# Reading a nanobody interface on a deoxynucleoside kinase

The surface this nanobody covers lies near the C-terminal end of a deoxynucleoside kinase from Caligidae, the sea lice. A beta strand rich in valine runs through it, flanked by helices and dotted with charged side chains. All structures and binding changes here are a model's predictions, not experimental observations.

The target sequence, possibly one domain of the enzyme: MLLTNTLIRRAVRFRMQTIVDHCRQLHQGDKSARPKRPYTIVVEGNIGAGKTTFLQDIKELSPPGLIEVIEEPVDEWQAYKDKFNLMDMMYQDPKKWSFLFQVQVQLSMMKKYKTPYSRPIRIMERSLLSARFCFVENLYNNGFLEDAELHMLNDLYNFVIEHDCFICQTDLIVYLRTSPETAYQRMLQRSRSKAEKALPYNQFVQIHELHEDWLFRKTKFQPLSSRVVVIDGDEELEKMRLNYDEYQKVLLEDLPNL

The starting nanobody: QVQLQESGGGSVQAGGSLKLSCAASGRTFSLYAMGWFRQAPGQDREFVATITSGGTALYADSVKGRFTISRDNAKNTGYLQMNSLKPEDTAVYYCAADNVFYIGKHWYFDYWGQGTQVTVSS

Backbone model:
């Protein structure tokens, strides 16, 4: 006799609630005996905003052994199973491949949260938040995701984020706010990906506007999930390095032993 | 919604001190960054100091070492201690707040007070 859909849904709901309760106990529990995870900073911004340079500068100018930088796994997206360039497939035929690509983005980013750590601070290049709020949103708004595909991506996102799992928490969002003109020029000068250089400028601007609506104008995806610091990404790189002490003080203020 | 009210302005002779207060009402002030700006007659509004929700302070070069920004989250109040005042510090001083902290050439705040006058005589 097969289980009814109601009994199957009850079993799944019970297992999920138990996991949620356990994660909340670990997160909401005694902070003096806190779960061991690094302080997590996420750097958000458009393609070409200067995120990789910013991350490298912070690492170089910080005391050794303090900060671990985790970059977006773009190489993994370009060589899935050592065979498939999912990123190129998505840009060449976005209506066909956007859903598959975004599933890989979410999976690979989740794996980055689970990477073993040895340093007290983790700074990540982007997050599951921007994947959903900026990139999935952009693909849907352009008609590259069917309604059912969007719903499935939402369900995956909500399962990971809304259950407040210990590993997935972000303590601080840094929005590297760079004008579309500056970011576009940087992307053309520095990008090694043919797919990114082929992105139409109007879609590039749309991705910028989604970051603005989320992190600057605060008109979408509210309330903010963590503290947000906005840094002027149009600033000359040499001036940004001169301001490093001020940036470090603001970014690390939640860490009283530093 | 946050509403801000400045107080503590007034007249003082050069070299003197004043302490400005910014009282916040509405939502919990402890979640907000706060800033002080000033505007002299005929000039654009200029940044003076800012403090994060966690207490990290940044200052304009013109006031470093003379002004100290602080906050008392239990009282929902921010402060600007102004020492060694100069006639060029004469301005209307505005308190500002935002739940996002901005660093860069431009300072953006969603909420603003009405201003308090500071006058420094020669």
């Amino acid at each position: 006799m097969l289980l009814t859909n109601t009994l199957i849904r009850r079993a799944v709901r019970f297992r999920m609630q138990t996991i949620v309760d356990h994660c909340r106990q670990l997160h909401q529990g005694d902070k003096s005996a806190r779960p061991k995870r690094p302080y997590t900073i996420v750097v958000e911004g458009n393609i070409g905003a200067g995120k990789t340079t910013f991350l490298q500068d912070i690492k170089e100018l910080s005391p050794p052994g303090l900060i671990e930088v985790i970059e977006e796994p773009v190489d993994e997206w370009q060589a899935y199973k050592d065979k498939f360039n999912l990123m190129d497939m998505m840009y060449q035929d976005p209506k066909k491949w956007s859903f598959l690509f975004q599933v890989q983005v979410q999976l690979s980013m989740m794996k980055k949260y689970k990477t073993p750590y040895s340093r007290p601070i983790r700074i990540m290049e982007r997050s599951l938040l921007s994947a959903r709020f900026c990139f999935v949103e952009n693909l849907y708004n352009n008609g590259f995701l069917e309604d059912a595909e969007l719903h499935m991506l939402n369900d995956l996102y909500n399962f990971v984020i809304e259950h407040d799992c210990f590993i997935c928490q972000t303590d601080l969002i840094v929005y590297l706010r760079t004008s579309p003109e500056t970011a576009y020029q940087r992307m053309l000068q520095r990008s090694r990906s043919k797919a990114e250089k082929a992105l139409p400028y109007n879609q590039f601007v749309q991705i910028h506007e989604l970051h603005e609506d989320w992190l600057f104008r605060k008109t979408k995806f509210q309330p903010l999930s963590s503290r947000v610091v906005v840094i002027d990404g149009d600033e000359e790189l040499e001036k940004m390095r001169l301001n490093y002490d001020e940036y470090q003080k603001v970014l690390l203020e939640d860490l009283p032993n530093l | 919604q946050v509403q801000l009210q400045e107080s503590g302005g007034g007249s003082v002779q050069a070299g003197g001190s004043l302490k400005l207060s910014c009282a916040a009402s509405g939502r919990t002030f402890s979640l907000y960054a706060m800033g002080w700006f000033r505007q002299a007659p005929g000039q654009d509004r200029e940044f003076v100091a800012t403090i994060t929700s966690g207490g990290t302070a940044l200052y304009a070069d013109s006031v470093k070492g003379r002004f100290t920004i602080s906050r008392d989250n239990a009282k929902n109040t921010g402060y600007l201690q102004m020492n060694s005042l100069k006639p060029e510090d004469t301005a209307v001083y505005y308190c500002a707040a935002d739940n996002v902290f901005y660093i860069g050439k431009h300072w953006y705040f969603d909420y603003w007070g009405q201003g308090t006058q500071v006058t420094v005589s020669s």

Residues are numbered sequentially along each chain, not by an antibody scheme. At the outset, the binder's CDR3 loop lies along target residues Val228 to Asp232, while CDR2 meets the helix carrying target Val250 and Glu253. Each design mutates the best one so far, the incumbent, and is compared with it.

## Design 1: Phe101Ser

Phe101Ser is predicted to be severely damaging. This CDR3 phenylalanine packs against target Val229 and Val250 while its backbone hydrogen-bonds to Val228 and Val230. With serine, the model finds no reliable way to dock the binder. Serine could make the same backbone bonds, so the likely problem is losing the hydrophobic ring that supports them.

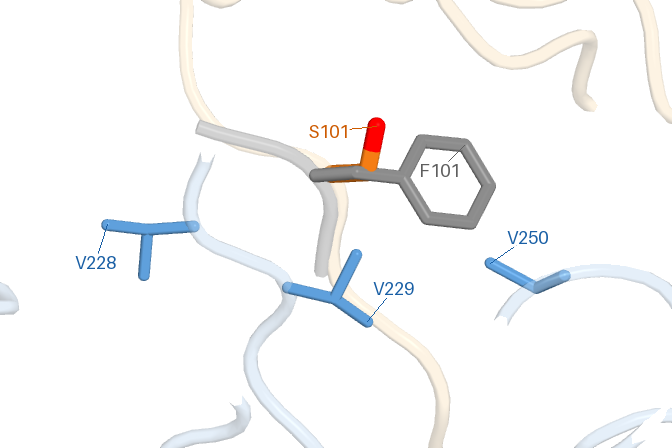
Phe101Ser beside target Val228, Val229 and Val250, with the old side chain in gray, the new one in orange and target residues in blue. Here and below, any dashes link polar atoms that lie close in one sampled model; a bond that most other predictions lack is treated as absent in the text.

## Design 2: Ser53Trp

With Ser53Trp, computed binding goes up. The CDR2 serine only grazes target Arg227 and Glu253, whereas tryptophan rests against Arg227 and Val229. Its broad ring plausibly covers surface that serine is too short to use. This becomes the incumbent.

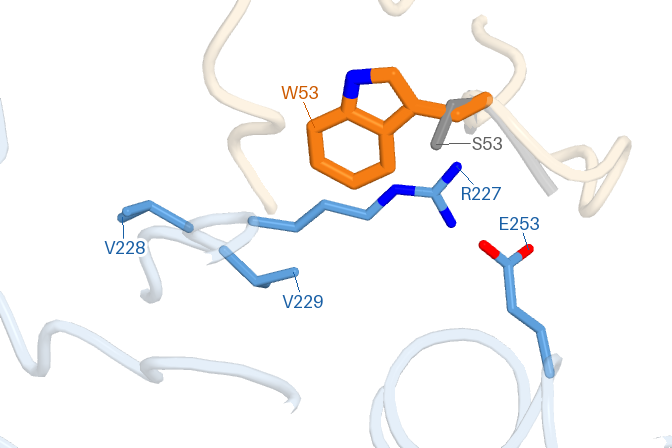
Ser53Trp with target Arg227, Val228, Val229 and Glu253.

## Design 3: Tyr108Phe

Tyr108Phe leaves predicted binding essentially unchanged. Either ring packs against target Phe216 from this CDR3 position, suggesting that the hydroxyl adds little. The incumbent keeps Tyr108.

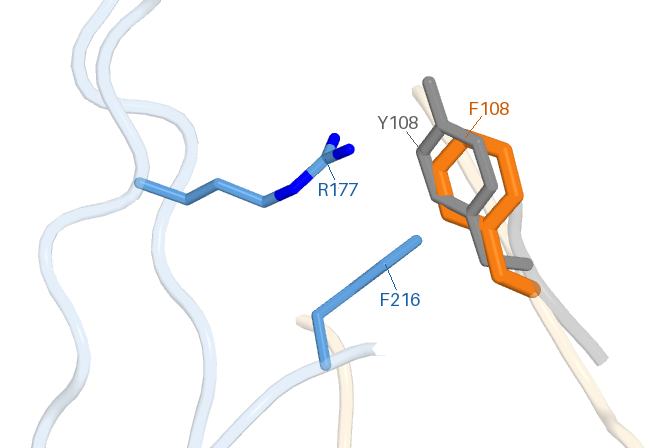
Tyr108Phe near target Arg177 and Phe216.

## Design 4: Gly104Asp

Gly104Asp is predicted to destabilize the complex greatly. The CDR3 glycine just brushes target Asp232, and the mutant has no dependable binding pose. Aspartate may crowd this spot, repel Asp232 or prevent a backbone turn that needs glycine. Gly104 stays.

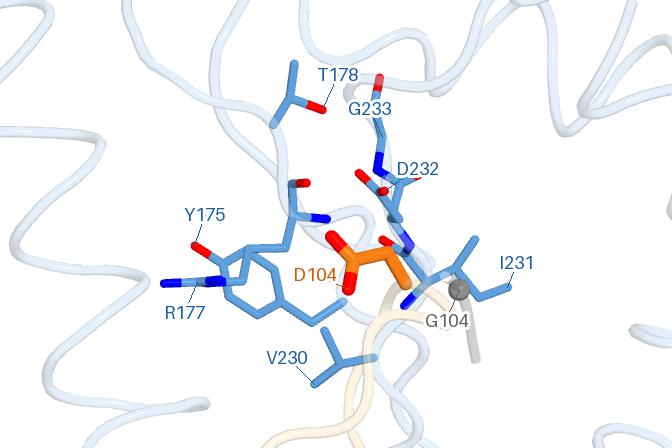
Gly104Asp laid onto the earlier design's pose, near target Arg177, Val230, Ile231 and Asp232.

## Design 5: Tyr102Trp

Tyr102Trp is predicted to be tolerated, with no clear gain. In the incumbent, this CDR3 tyrosine packs on target Val230. Tryptophan keeps that contact and also reaches Arg177 and Phe216, but touching more of the target does not help here. Tyrosine remains.

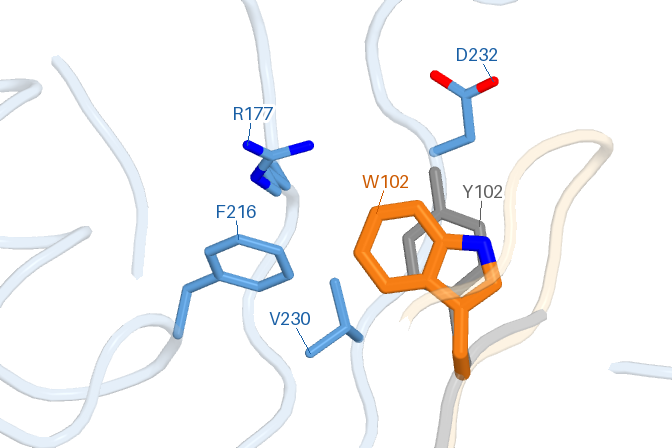
Tyr102Trp among target Arg177, Phe216, Val230 and Asp232.

## Design 6: Trp53Ser + Asn99Asp

Trp53Ser + Asn99Asp comes out far behind in the prediction. Returning to serine gives up the packing on target Arg227 and Val229. In CDR3, Asp99 turns asparagine's hydrogen bond with target Lys218 into a salt bridge, but binder Asp98 and Asp110 lose their own bridges to that lysine. The acids may be competing for one partner, though both mutations could contribute to the drop. Neither is kept.

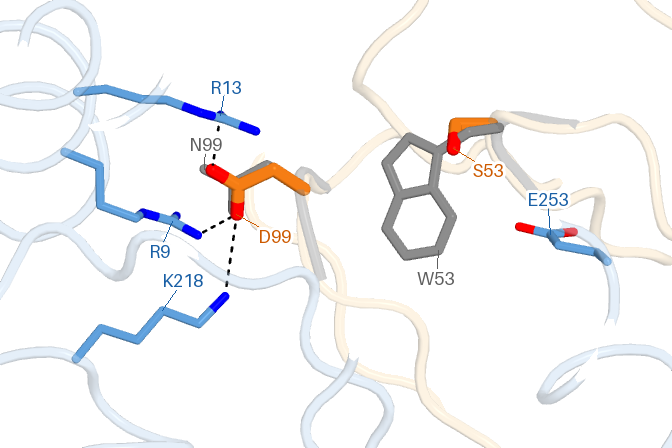
Trp53Ser + Asn99Asp, with the old binder laid onto the new pose and target Arg9, Arg13, Lys218 and Glu253 drawn.

## Design 7: Tyr102Glu

Predicted binding is reduced by Tyr102Glu. Glutamate still touches target Val230, and binder Ser30 and Asn99 gain hydrogen bonds. However, binder Thr56, Leu58 and Val100 lose packing on target Val250, Glu246 and Val230, respectively. Since tyrosine and tryptophan fare alike, this position probably suits an aromatic ring better than a charge. The incumbent stands.

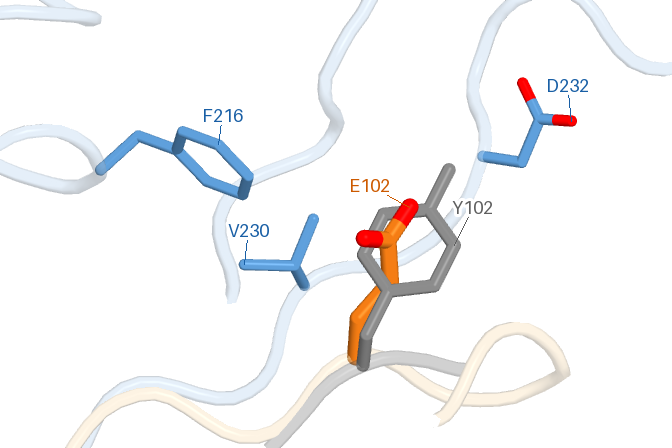
Tyr102Glu beside target Phe216, Val230 and Asp232.

## Design 8: Asp98Tyr

Asp98Tyr sends computed binding sharply down. The CDR3 aspartate forms a salt bridge with target Lys218, and with tyrosine the model cannot settle on a pose. The lost charge pairing is a likely cause, although the bulky ring might also disturb the loop. Asp98 is retained.

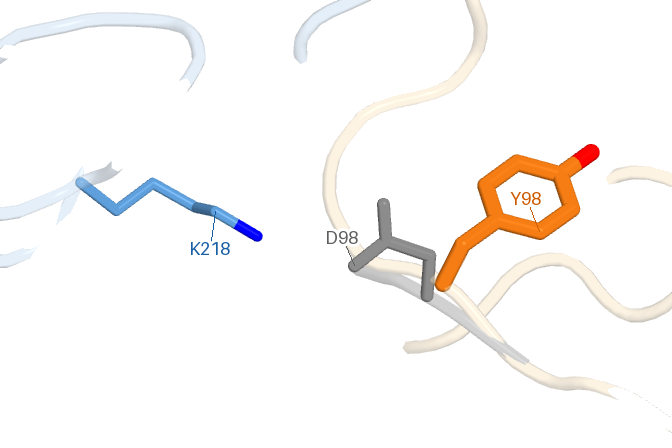
Asp98Tyr laid onto the earlier design's pose, next to target Lys218.

## Design 9: Trp53Arg

Trp53Arg comes out about level in the prediction. Arginine loses tryptophan's contact with target Val229 but still packs on Arg227, despite bringing like charges together. Binder Thr52 gains packing on target Glu253, while Val100 loses it on Val230. A long side chain seems sufficient in this setting, but Trp53 stays.

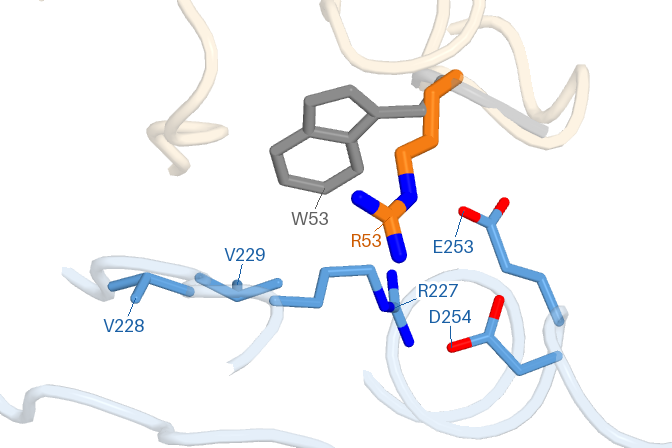
Trp53Arg near target Arg227, Val229, Glu253 and Asp254.

## Design 10: Phe29Asp + Asn99Glu

Phe29Asp + Asn99Glu is predicted to be advantageous. Position 29, in CDR1, has no lasting target contact before or after, and Glu99 only skims target Lys218, where asparagine made a hydrogen bond.

The mutated residues' own contacts do not explain the gain, which may be indirect. Binder Tyr32 now packs across target Arg227, Val228 and Val229, while Trp53 and Phe101 let go of Val229 and Val100 lets go of Lys218. Unlike in Design 6, the existing salt bridges survive an acid at position 99. Neither mutation can be credited alone, and both enter the incumbent.

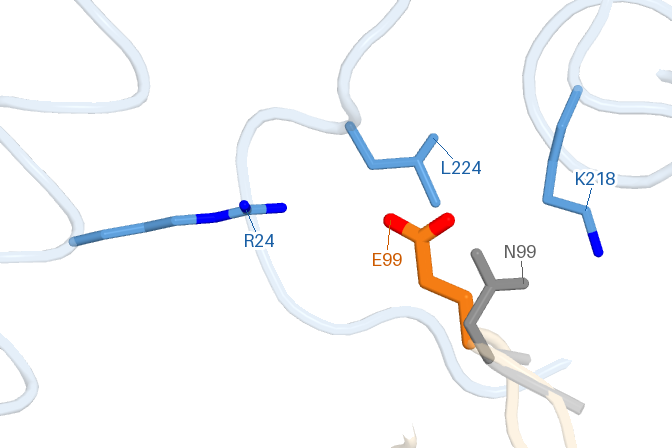
Asn99Glu with target Arg24, Lys218 and Leu224.

## Design 11: Val100Ile

Val100Ile makes no appreciable difference to computed binding. The CDR3 valine packs on target Val228 and Val230, and isoleucine also reaches Phe216. Either branched hydrophobic side chain appears adequate, and valine is kept.

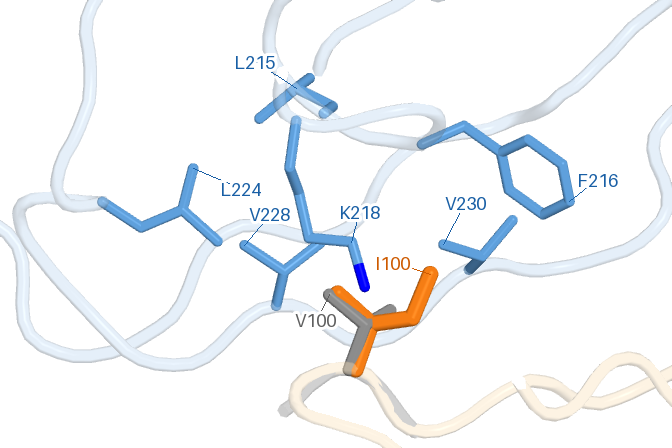
Val100Ile among target Leu215, Phe216, Val228 and Val230.

## Design 12: Trp107Tyr + Phe109Tyr

Trp107Tyr + Phe109Tyr is predicted to stabilize the complex. Neither original CDR3 residue holds a consistent target contact. Tyr107 now packs against target Arg177, Phe216, Val230 and Asp232, a mixed patch that suits a ring with a polar tip. Tyr109 stays off the target. Elsewhere, binder Phe101 regains target Val229 and Tyr108 leaves Phe216.

Tyr107 is the more obvious contributor, but Tyr109 could help shape the loop, and they are only tested together. Both carry forward.

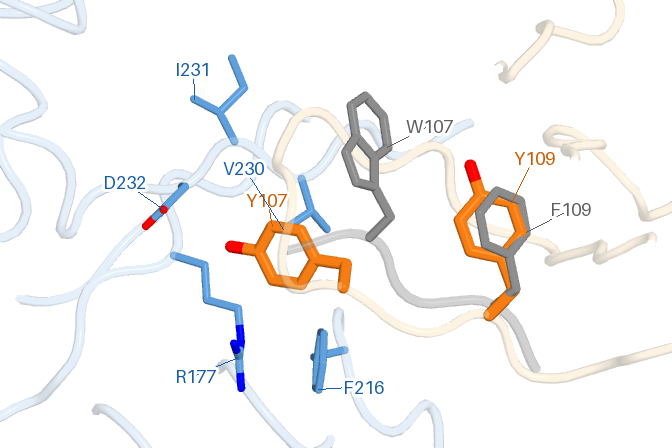
Trp107Tyr + Phe109Tyr with target Arg177, Phe216, Val230, Ile231 and Asp232.

## Design 13: Trp53Arg

On this incumbent, Trp53Arg is predicted to be damaging. Tryptophan packs on target Arg227, but arginine now finds no stable contact. Binder Tyr32 gains a hydrogen bond to target Glu253 while losing Val228, and Tyr107 slips off Arg177 and Phe216. The same mutation was neutral in Design 9, so its effect seems to depend on the surrounding loops. Trp53 remains.

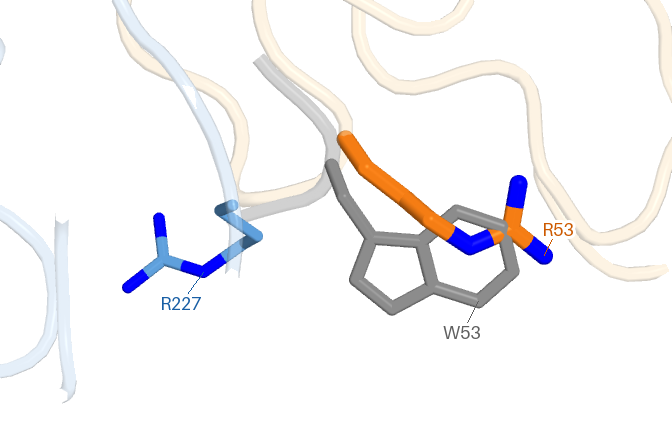
Trp53Arg beside target Arg227.

## Design 14: Tyr32Glu + Val100Met

With Tyr32Glu + Val100Met, predicted binding is greatly reduced. In CDR1, Glu32 trades tyrosine's packing on target Arg227, Val228 and Val229 for a salt bridge to Arg227, and sits close to the like-charged Glu253. Met100 keeps target Val228 and adds Phe216 and Lys218, but loses Val230.

The binder shifts position. Its Tyr108 returns to target Phe216, but Trp53 leaves Arg227, Tyr107 leaves Arg177, and Asp98 loses its bridge to Lys218. The new salt bridge apparently cannot offset this disruption, which could stem from either mutation. Neither is adopted.

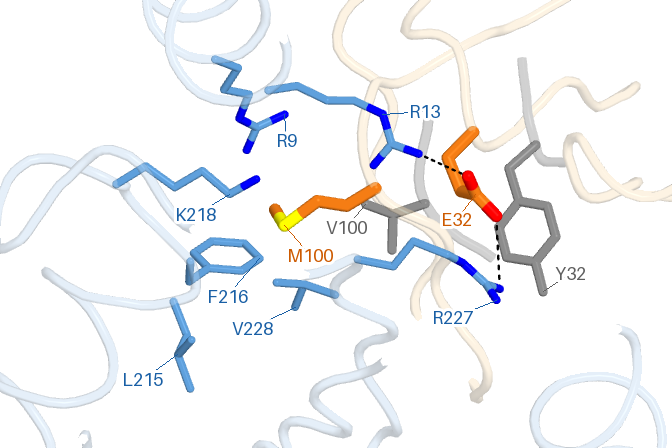
Tyr32Glu + Val100Met with target Phe216, Lys218, Arg227 and Val228.

## The best design

Design 12 is the overall best, carrying Phe29Asp + Ser53Trp + Asn99Glu + Trp107Tyr + Phe109Tyr. It comes out far ahead of the starting nanobody in the prediction, with a confidently modelled interface.

Its sequence: QVQLQESGGGSVQAGGSLKLSCAASGRTDSLYAMGWFRQAPGQDREFVATITWGGTALYADSVKGRFTISRDNAKNTGYLQMNSLKPEDTAVYYCAADEVFYIGKHYYYDYWGQGTQVTVSS

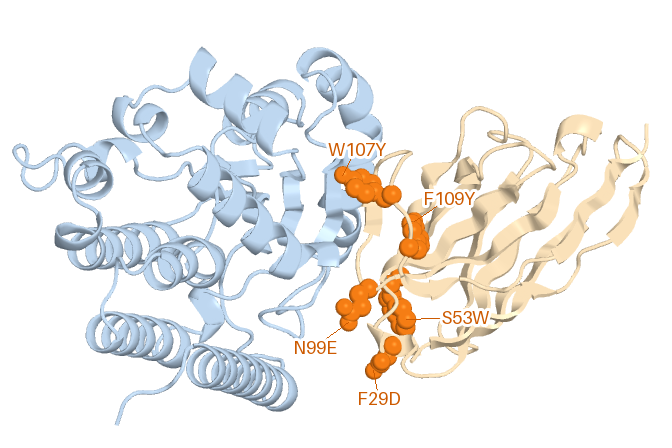
The final complex, with the target in pale blue, the binder in pale orange and side chains that differ from the start as orange spheres.

## What this target wants

The predictions favor a CDR3 that pairs with the target's strand. Binder Phe101 and Ile103 make backbone hydrogen bonds along target Val228, Val230 and Asp232, while their hydrophobic side chains cover Val229 and Val250. Around them, the model favors valine or isoleucine at binder position 100, an aromatic at 102 and glycine at 104.

At the edges, the favored design pairs binder Asp98 and Asp110 with target Lys218, and hydrogen-bonds Thr52 and Thr56 to target Glu253. Rings cover the remaining patches: binder Tyr32 and Trp53 at target Arg227, and binder Tyr107 by target Arg177 and Phe216. Of these, only Trp53 has its predicted benefit isolated.

The predictions argue against shrinking binder Phe101 to serine, replacing Asp98 with a bulky neutral ring, or placing acids at 102 or 104. Arginine at 53 is unreliable. New contacts alone are a poor guide, since both designs whose mutated residues add a salt bridge also lose established contacts and fall far behind in computed binding.